Designing a minibinder for a SKP1-like protein

This site on a SKP1-like protein from lamiids poses a mixed chemical problem. Its helices present greasy side chains among charged ones, and a neighboring loop exposes backbone groups to water. A binder has to cover the first kind of surface while compensating any polar groups it buries. All structures and outcomes here came from computation, not experiment.

The target sequence: MASSTPKMVTLESSDKENFQVSEAAALECETIKHIIEDGCADASIPIPNVSSKILAKVIEYCNRHVEPGDDDLKTFHQEFLNVDQATLFDLILAANYLNIKSLLDLTCQTVADMIKEKSPEEVRKIFNITNDFTPEEEEEVRKENAWAFE

The starting 91-residue minibinder: SSYKDFAKIEVLYVLYLFMPSPKKRKQAFDAILNVVKNSELGKNEKDVEEIKEAADKESAKKLGEALEKLFEDNSPEEAKEFKEFLELYKQ

Co-folded model of the target and the binder:
């Protein structure tokens, strides 16, 4: 088996922006790890469900977590998660798509903490602020989930 | 621990309920299924198949019912807490 692999891999976001990522950081994503291990990472790896804004954040996370040592990791997480709710939700979805268990755990816990001890009205406001529904889209979602609101 | 898996599924279900588009709703469902399959909660294949069927029918009600059963089969205490969690959002 050939052992030559590039030090860097190229990831292509859903909005077609390219990112150079160290192989070590890319291996934090189980979805990408398989591609690298098969020697198929010479061309860009399309990531169709993750925007460039969100992919940049994911790469930031992976870069920090391939560094040796845990010093200041709590501070890093606090600053990393200091984002609007829409970005946080998109990070959850990206962590799942790229199969980054630690990021999924971290982001889901953050949302759980945000909604902890809040009224249903407060939670609805959090989610309403984070989407740009057209009136038609909002009505369609509400019709499908009508039992959850009654 | 399994406690974190229950909490992740609850968060993902709330995201599923409020996702703004069919694409993001599908992604939230895929995340729920991924957590279930990669944890001890998904040991009962019948529970997993009910979750998949709920997604095929695009039914938030059936998904909630399948998740309640998943929780009950793994922890009646967590199932009770999940039901109470859902009542907060049914108003």
């Amino acid at each position: 088996m050939a052992s030559s692999t590039p030090k860097m891999v190229t990831l292509e976001s859903s909005d077609k922006e390219n990112f150079q990522v160290s192989e070590a950081a890319a291996l934090e994503c189980e979805t990408i790890k398989h591609i690298i291990e098969d020697g198929c990472a010479d061309a860009s790896i399309p990531i169709p469900n993750v925007s460039s804004k969100i992919l940049a954040k994911v790469i930031e996370y992976c870069n920090r977590h391939v560094e040796p040592g845990d010093d200041d990791l709590k501070t890093f997480h606090q600053e990393f998660l200091n984002v609007d709710q829409a970005t946080l939700f998109d990070l959850i979805l990206a962590a799942n798509y790229l199969n980054i268990k630690s990021l999924l755990d971290l982001t889901c816990q953050t949302v759980a903490d945000m909604i902890k001890e809040k009224s249903p009205e407060e939670v609805r406001k959090i989610f309403n602020i984070t989407n740009d529904f057209t009136p038609e889209e909002e009505e369609e979602v509400r019709k499908e989930n009508a039992w959850a609101f009654e | 621990s399994s406690y974190k898996d229950f909490a992740k599924i609850e968060v993902l279900y709330v995201l599923y309920l409020f996702m703004p588009s069919p694409k993001k709703r599908k992604q939230a469902f895929d995340a729920i299924l991924n957590v279930v399959k990669n944890s001890e909660l998904g040991k009962n294949e019948k529970d997993v198949e009910e979750i998949k069927e709920a997604a095929d029918k695009e039914s938030a009600k059936k998904l909630g019912e399948a998740l309640e059963k998943l929780f009950e089969d793994n922890s009646p205490e967590e199932a009770k807490e999940f039901k109470e969690f859902l009542e907060l959002y049914k108003q």

Each step made several replacements in the current lead, the best design up to then. Replaced residues belong to the binder, and the partners they touch belong to the target.

The first step combined K24→R, A60→S, K61→A and G64→S. K24, in helix 2, formed a salt bridge with D90 and lay against L93. In helix 4, K61 rested on W147, A60 grazed it, and G64 had no partner. Once these were introduced, the predicted interaction persisted about unaltered, and the starting design stayed. R24 kept lysine's contacts and hydrogen-bonded to the D132 backbone, while the helix 4 contacts and a few others vanished. Gains and losses may have canceled.

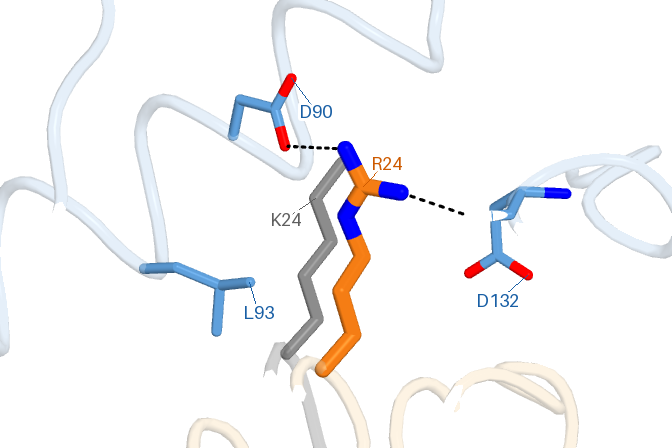
K24→R beside target D90, L93 and D132, with the old side chain gray, the new one orange and target residues blue. These views use one predicted model apiece and draw its polar contacts as dashes; the description keeps to bonds found in a majority of the models.

Next came K8→N and P20→L. K8, in helix 1, touched C108 and paired with D105, but sat near the like-charged K101. P20, in the loop after that helix, met N131 and F133. This variant was predicted to engage the target more strongly and became the current lead. N8 hydrogen-bonded to D105, L20 reached further to E138 and V141, and binder D5 gained a salt bridge with K101. Relief of charge repulsion, broader loop packing, or both could explain the gain.

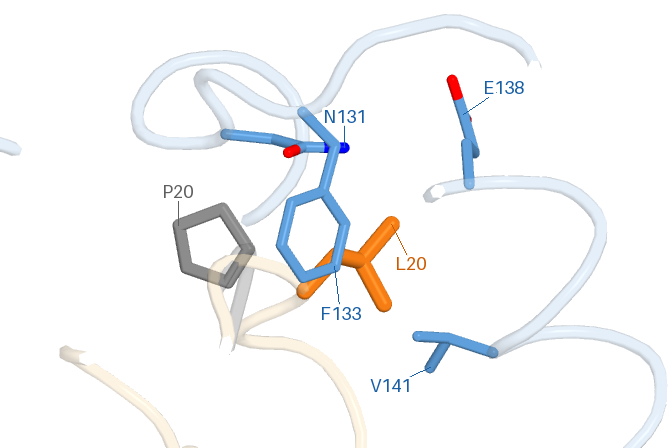
P20→L with target N131, F133, E138 and V141.

K4→M, F18→P, K24→N and K90→M followed. In helix 1, K4 touched D105 and F18 nestled against V123, R124 and F127. K24 held D90 and L93, while K90 skimmed the target's tail. Here the replacements sharply lowered predicted binding. M4 and M90 made contact, but P18 left the phenylalanine's patch, N24 lost its partners, and helix 1 shed other packing. Proline lacks both the ring's broad face and a backbone hydrogen bond donor, so it plausibly unsettled that helix.

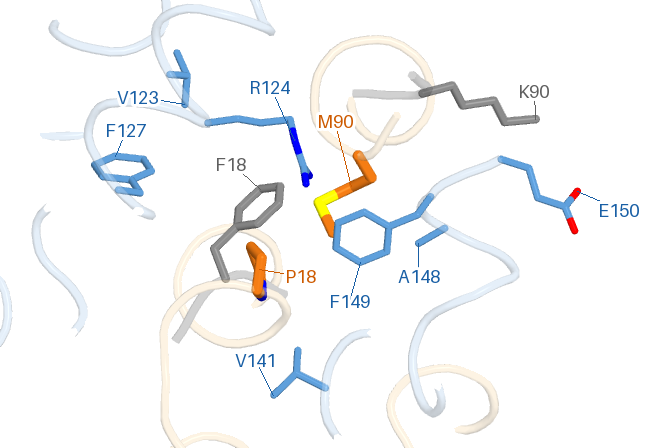
F18→P and K90→M with target V123, R124, F127 and F149.

Another step tried F18→W, L20→M, K61→L and Q91→Y. F18 occupied its patch by F127, L20 lay along F133 and V141, K61 met W147, and the terminal Q91 brushed R124. Given these, the binder was expected to bind far worse. It shifted on the target, leaving W18 without a steady partner and M20 against F89 and F127, while binder V14 and L15 lost packing. Tryptophan may have been too bulky, though it was not tested alone.

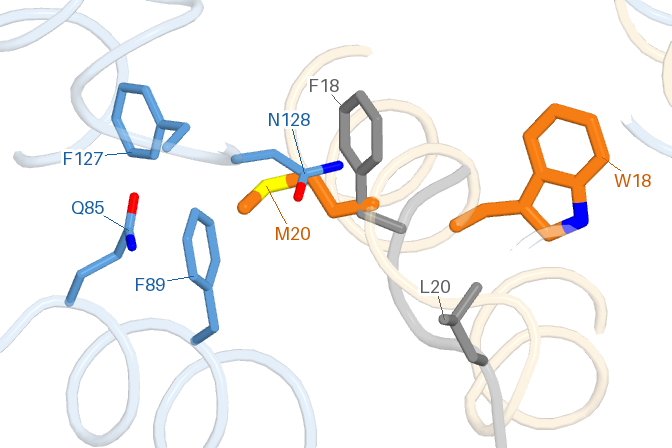
L20→M and F18→W near target F89 and F127, with the old binder laid onto the new pose.

P22→K and K61→I altered a proline with no steady partner at the start of helix 2 and the lysine on W147. With them, predicted binding came out much weaker than for the current lead. No reliable placement emerged, so contacts cannot explain the result. Proline often suits a helix's first turn, and losing it may have mattered.

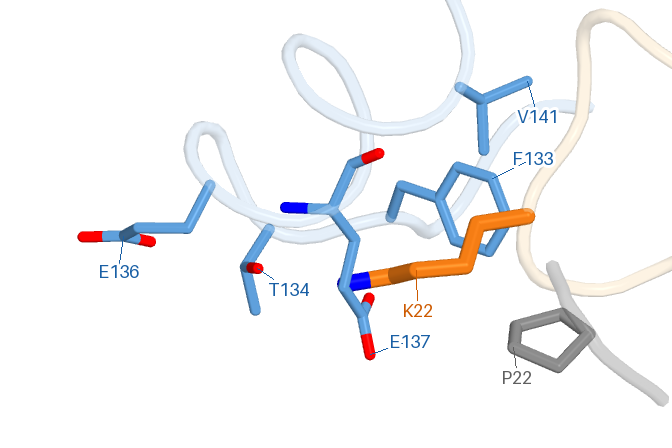
P22→K near target F133, T134 and E137, with the variant laid onto the earlier design's pose.

Then came Y13→R, M19→F, L20→F and Y89→V. Y13 grazed W147, M19 touched target F89, L20 covered F133 and its neighbors, and Y89, in helix 5, leaned on P120 and V123. Once these went in, the modelled interaction weakened greatly. Again the binder could not be placed with confidence, leaving the cause open.

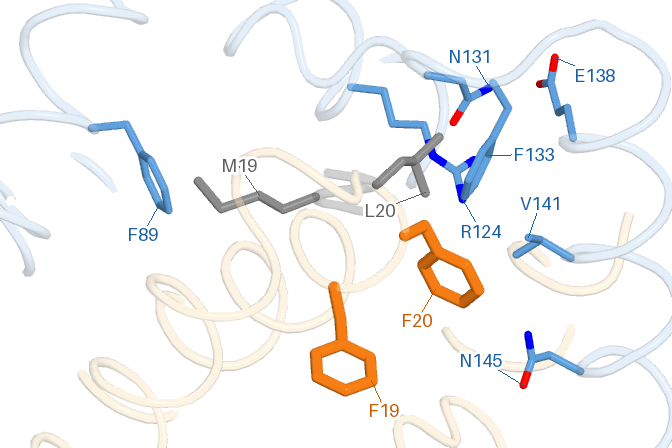
L20→F and M19→F with target F89, N131, F133 and V141.

The next step brought A7→I, L20→R, A28→I and K61→E. A7, in helix 1, had no partner, A28, in helix 2, skimmed L93, L20 lay on F133 and V141, and K61 touched W147. The variant engaged the target more strongly in the prediction and became the current lead. R20 formed a salt bridge with D132 and hydrogen bonds involving the backbone at T130 and D132. The isoleucines made only glancing contact, and E61 had no steady partner. A long, positive side chain seemed well suited to this acidic loop, but the credit belongs to the group.

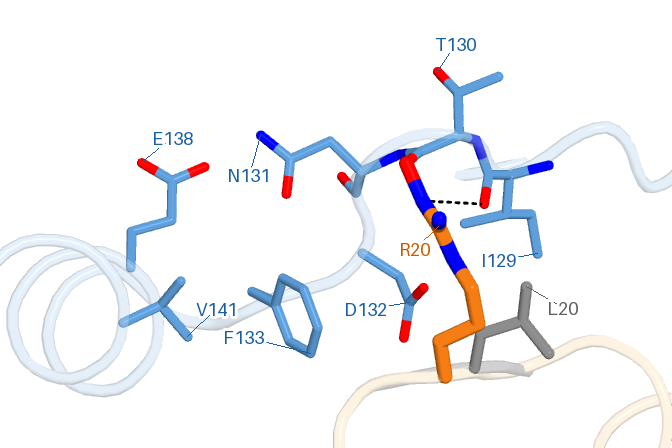
L20→R with target T130, N131, D132 and F133.

N8→Q was joined by Q27→N, A31→Y and V35→L in helix 2. N8 bonded to D105, Q27 touched L93, A31 sat on N96, and V35 grazed L104. Here computed binding fell steeply. Q8 kept the D105 bond and Y31 reached L104, but N27 left L93, and hydrogen bonds from binder N34 to N96 and R20 to T130 disappeared. A large ring in place of alanine may have pushed helix 2 out of position.

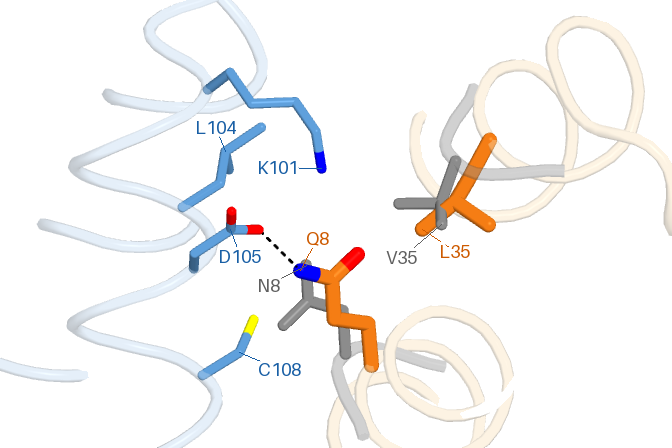
N8→Q and V35→L with target K101, L104, D105 and C108.

N8→L, F18→H, R20→Q and L88→I changed the partners of D105, F127 and D132, plus a helix 5 leucine that skimmed P120. A binder given this set would likely bind far worse. L8 traded its hydrogen bond for packing on L104, H18 kept F127 but left V123 and R124, and Q20 lost the salt bridge. Closer packing by I88 apparently could not offset the poorer chemical matches.

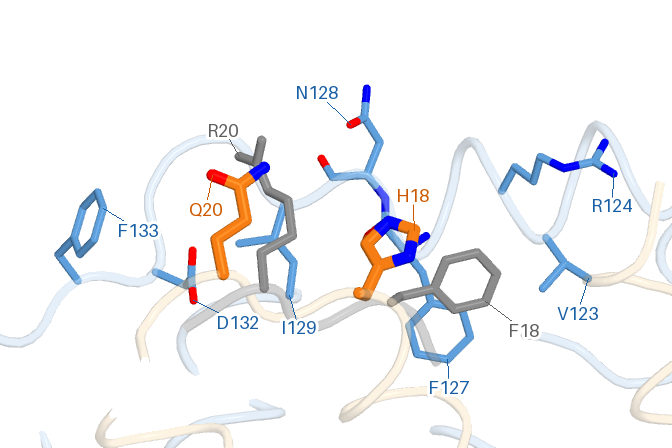
R20→Q and F18→H with target V123, R124, F127 and D132.

A related step used N8→I, F18→H, R20→Y and V35→I, whose old residues met D105, F127, D132 and, faintly, L104. With these, predicted binding was much weaker than for the current lead. I8 and Y20 packed broadly but gave up their predecessors' hydrogen bonds, and H18 lost F127. The smaller, more polar histidine probably covered that greasy patch poorly.

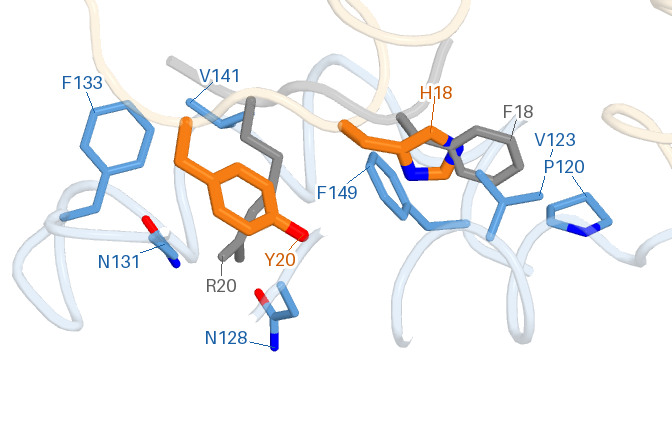
R20→Y and F18→H with target V123, N131, F133 and V141.

K4→R, V11→T, F18→R and N34→A came next. K4 touched D105, V11 in helix 1 fitted against C108, V111 and A112, F18 lay by R124, and N34 bonded to N96. Once they were introduced, the predicted interaction weakened markedly. T11 bonded to the C108 backbone but lost A112, A34 could not keep the N96 bond, and R18 put a positive charge near R124. Repulsion and polar groups on nonpolar surface were likely costs.

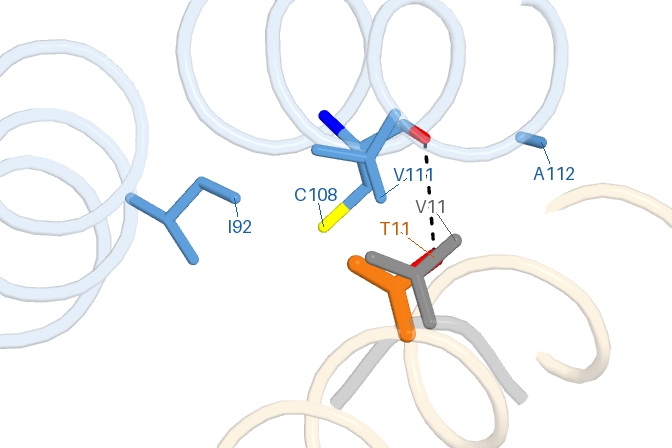
V11→T with target I92, C108, V111 and A112.

K24→R was then paired with L88→I. K24 now contacted D90, L93 and the D132 backbone, while L88 brushed P120. This variant was modelled to engage the target about as strongly as the current lead, which stayed. R24 preserved both polar links and I88 rested on P120, suggesting that either positive residue could serve at position 24.

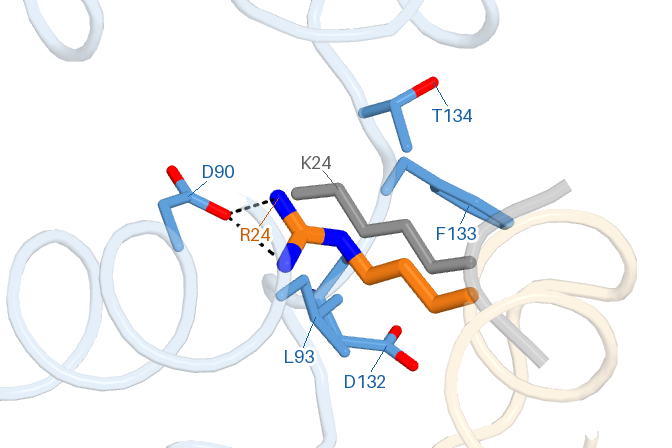
K24→R with target D90, L93 and D132.

R20→K and K23→N altered the arginine holding T130 and D132 and a helix 2 lysine touching T134 and E137. Here predicted binding held roughly steady, and the pair was not kept. Yet K20 only grazed F133 and N23 only grazed N49. Binder Q27 gained contact with N49, but the contacts hardly explain the tie. Arginine's particular bonds appeared dispensable.

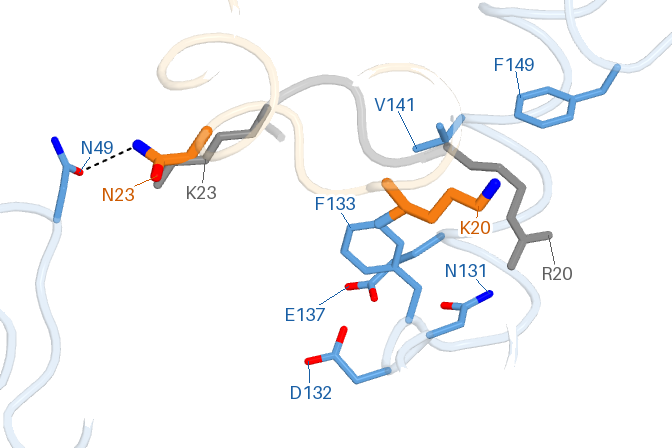
R20→K and K23→N with target N49, D132, F133 and E137.

Another step made K4→P, N8→L, S21→P and F85→Y. K4 and N8 met D105, the loop residue S21 bonded to D132 and E137, and F85 in helix 5 lay on I115. Given these, the binder was expected to bind much worse. P4 and L8 left D105, P21 retained only F133, and Y85 drew back from I115. Proline has neither serine's hydroxyl nor its backbone NH, which probably accounted for the lost loop bonds.

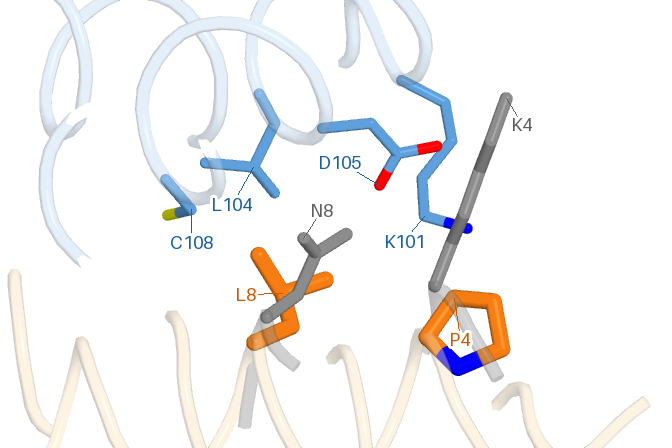
N8→L and K4→P with target K101, L104, D105 and C108.

V11→Y and F18→Q addressed the valine on C108, V111 and A112 and the ring on V123, R124 and F127. With both, computed binding came out far weaker. Y11 reached I115 but left C108, Q18 lost V123, and binder V14 and L15 lost packing. Extra bulk at one position and polarity at the other may have unseated helix 1.

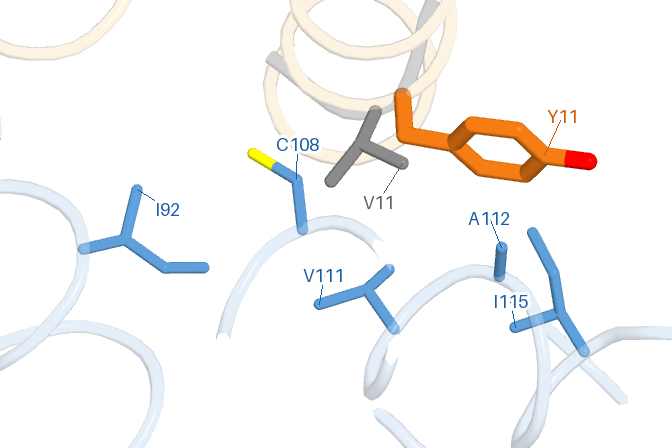
V11→Y with target C108, V111, A112 and I115.

E10→K, M19→F, R20→K and K90→R followed. E10 and K90 had no steady partners, M19 touched target F89, and R20 held T130 and D132. Once these were in place, the predicted interaction was essentially unchanged, so the current lead remained. K10 and R90 stayed free, F19 extended to I129 and D132, and K20 kept a backbone bond to D132. Added packing may have balanced the lost salt bridge.

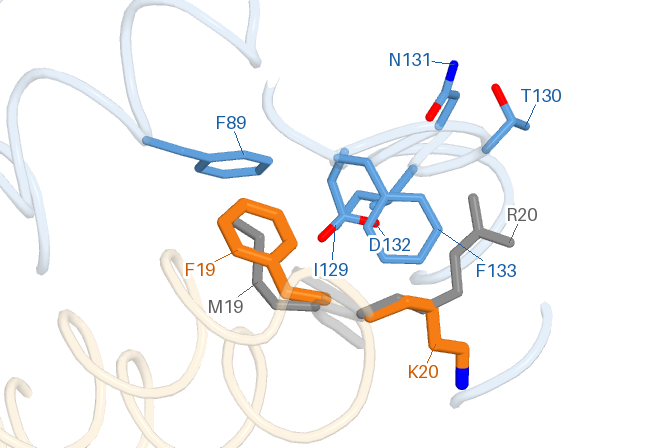
R20→K and M19→F with target F89, I129, T130 and D132.

N8→L was also tried with Q91→E. N8 bonded to D105 and touched C108, while Q91 skimmed R124. This variant was predicted to engage the target far less strongly. E91 gained a salt bridge with R124, but L8 lost the D105 bond and binder K4 left that aspartate too. Stranding its charge beside a greasy side chain plausibly cost more than a bridge from a flexible chain end returned.

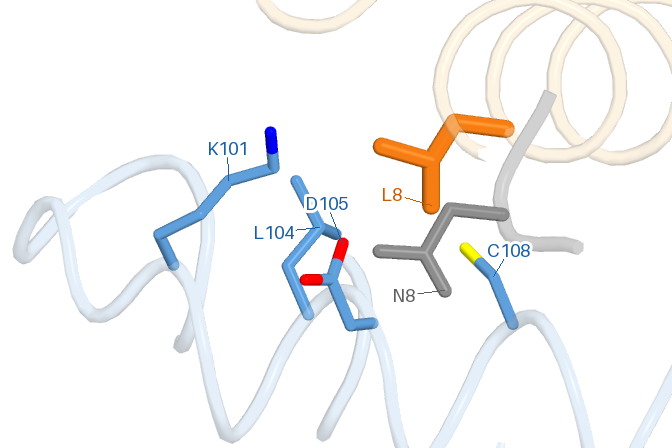
N8→L with target K101, L104, D105 and C108.

K4→N and N8→Y changed two neighbors of D105. Here modelled binding dropped sharply. Y8 hydrogen-bonded to both K101 and D105, but N4 lost contact, binder D5 lost its salt bridge, and binder Q27 and A31 left L93 and N96. The ring may have been too large, making local bonds at the expense of the wider fit.

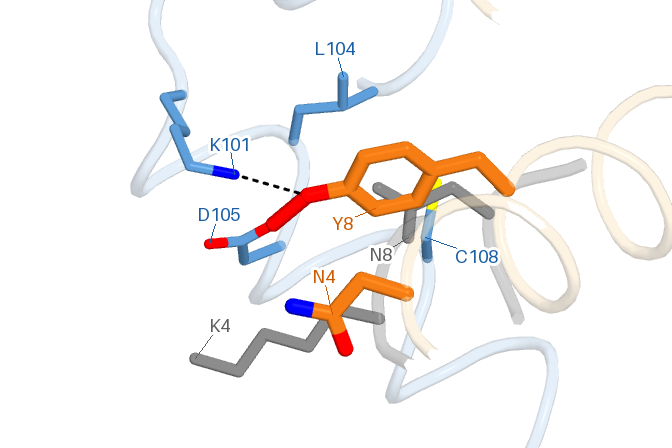
N8→Y and K4→N with target K101, L104, D105 and C108.

The best design was therefore the one from the seventh step, carrying A7→I, K8→N, P20→R, A28→I and K61→E. It was predicted to bind far better than the start, with a confidently modelled interface.

Its sequence: SSYKDFINIEVLYVLYLFMRSPKKRKQIFDAILNVVKNSELGKNEKDVEEIKEAADKESAEKLGEALEKLFEDNSPEEAKEFKEFLELYKQ

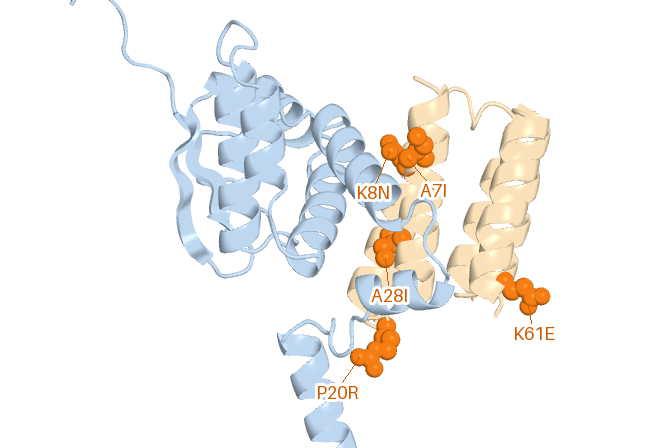
The final complex, with the target pale blue, the binder pale orange and side chains that differ from the start as orange spheres.

The predictions favor a nonpolar face on binder helix 1: compact V11 against target C108, V111 and A112, with V14, L15 and F18 gathered around target F127. Binder F85 and Y89 extend that packing to target I115 and V123. Around this core, they favor small, neutral, polar N8 beside target D105, and binder D5 opposite target K101. Lysine or arginine suits binder positions 20 and 24, near target D132 and D90, while binder S21 and N34 supply hydrogen bonds to the target's loop and N96.

Because replacements came in groups, the warnings are inferences. Every variant that replaced binder F18, V11 or N8 was predicted to bind far worse, as were those adding prolines or a bulky ring at position 31. The predictions favor keeping those side chains, leaving target D105 a polar partner, and avoiding new contacts that disturb the seating of the helices.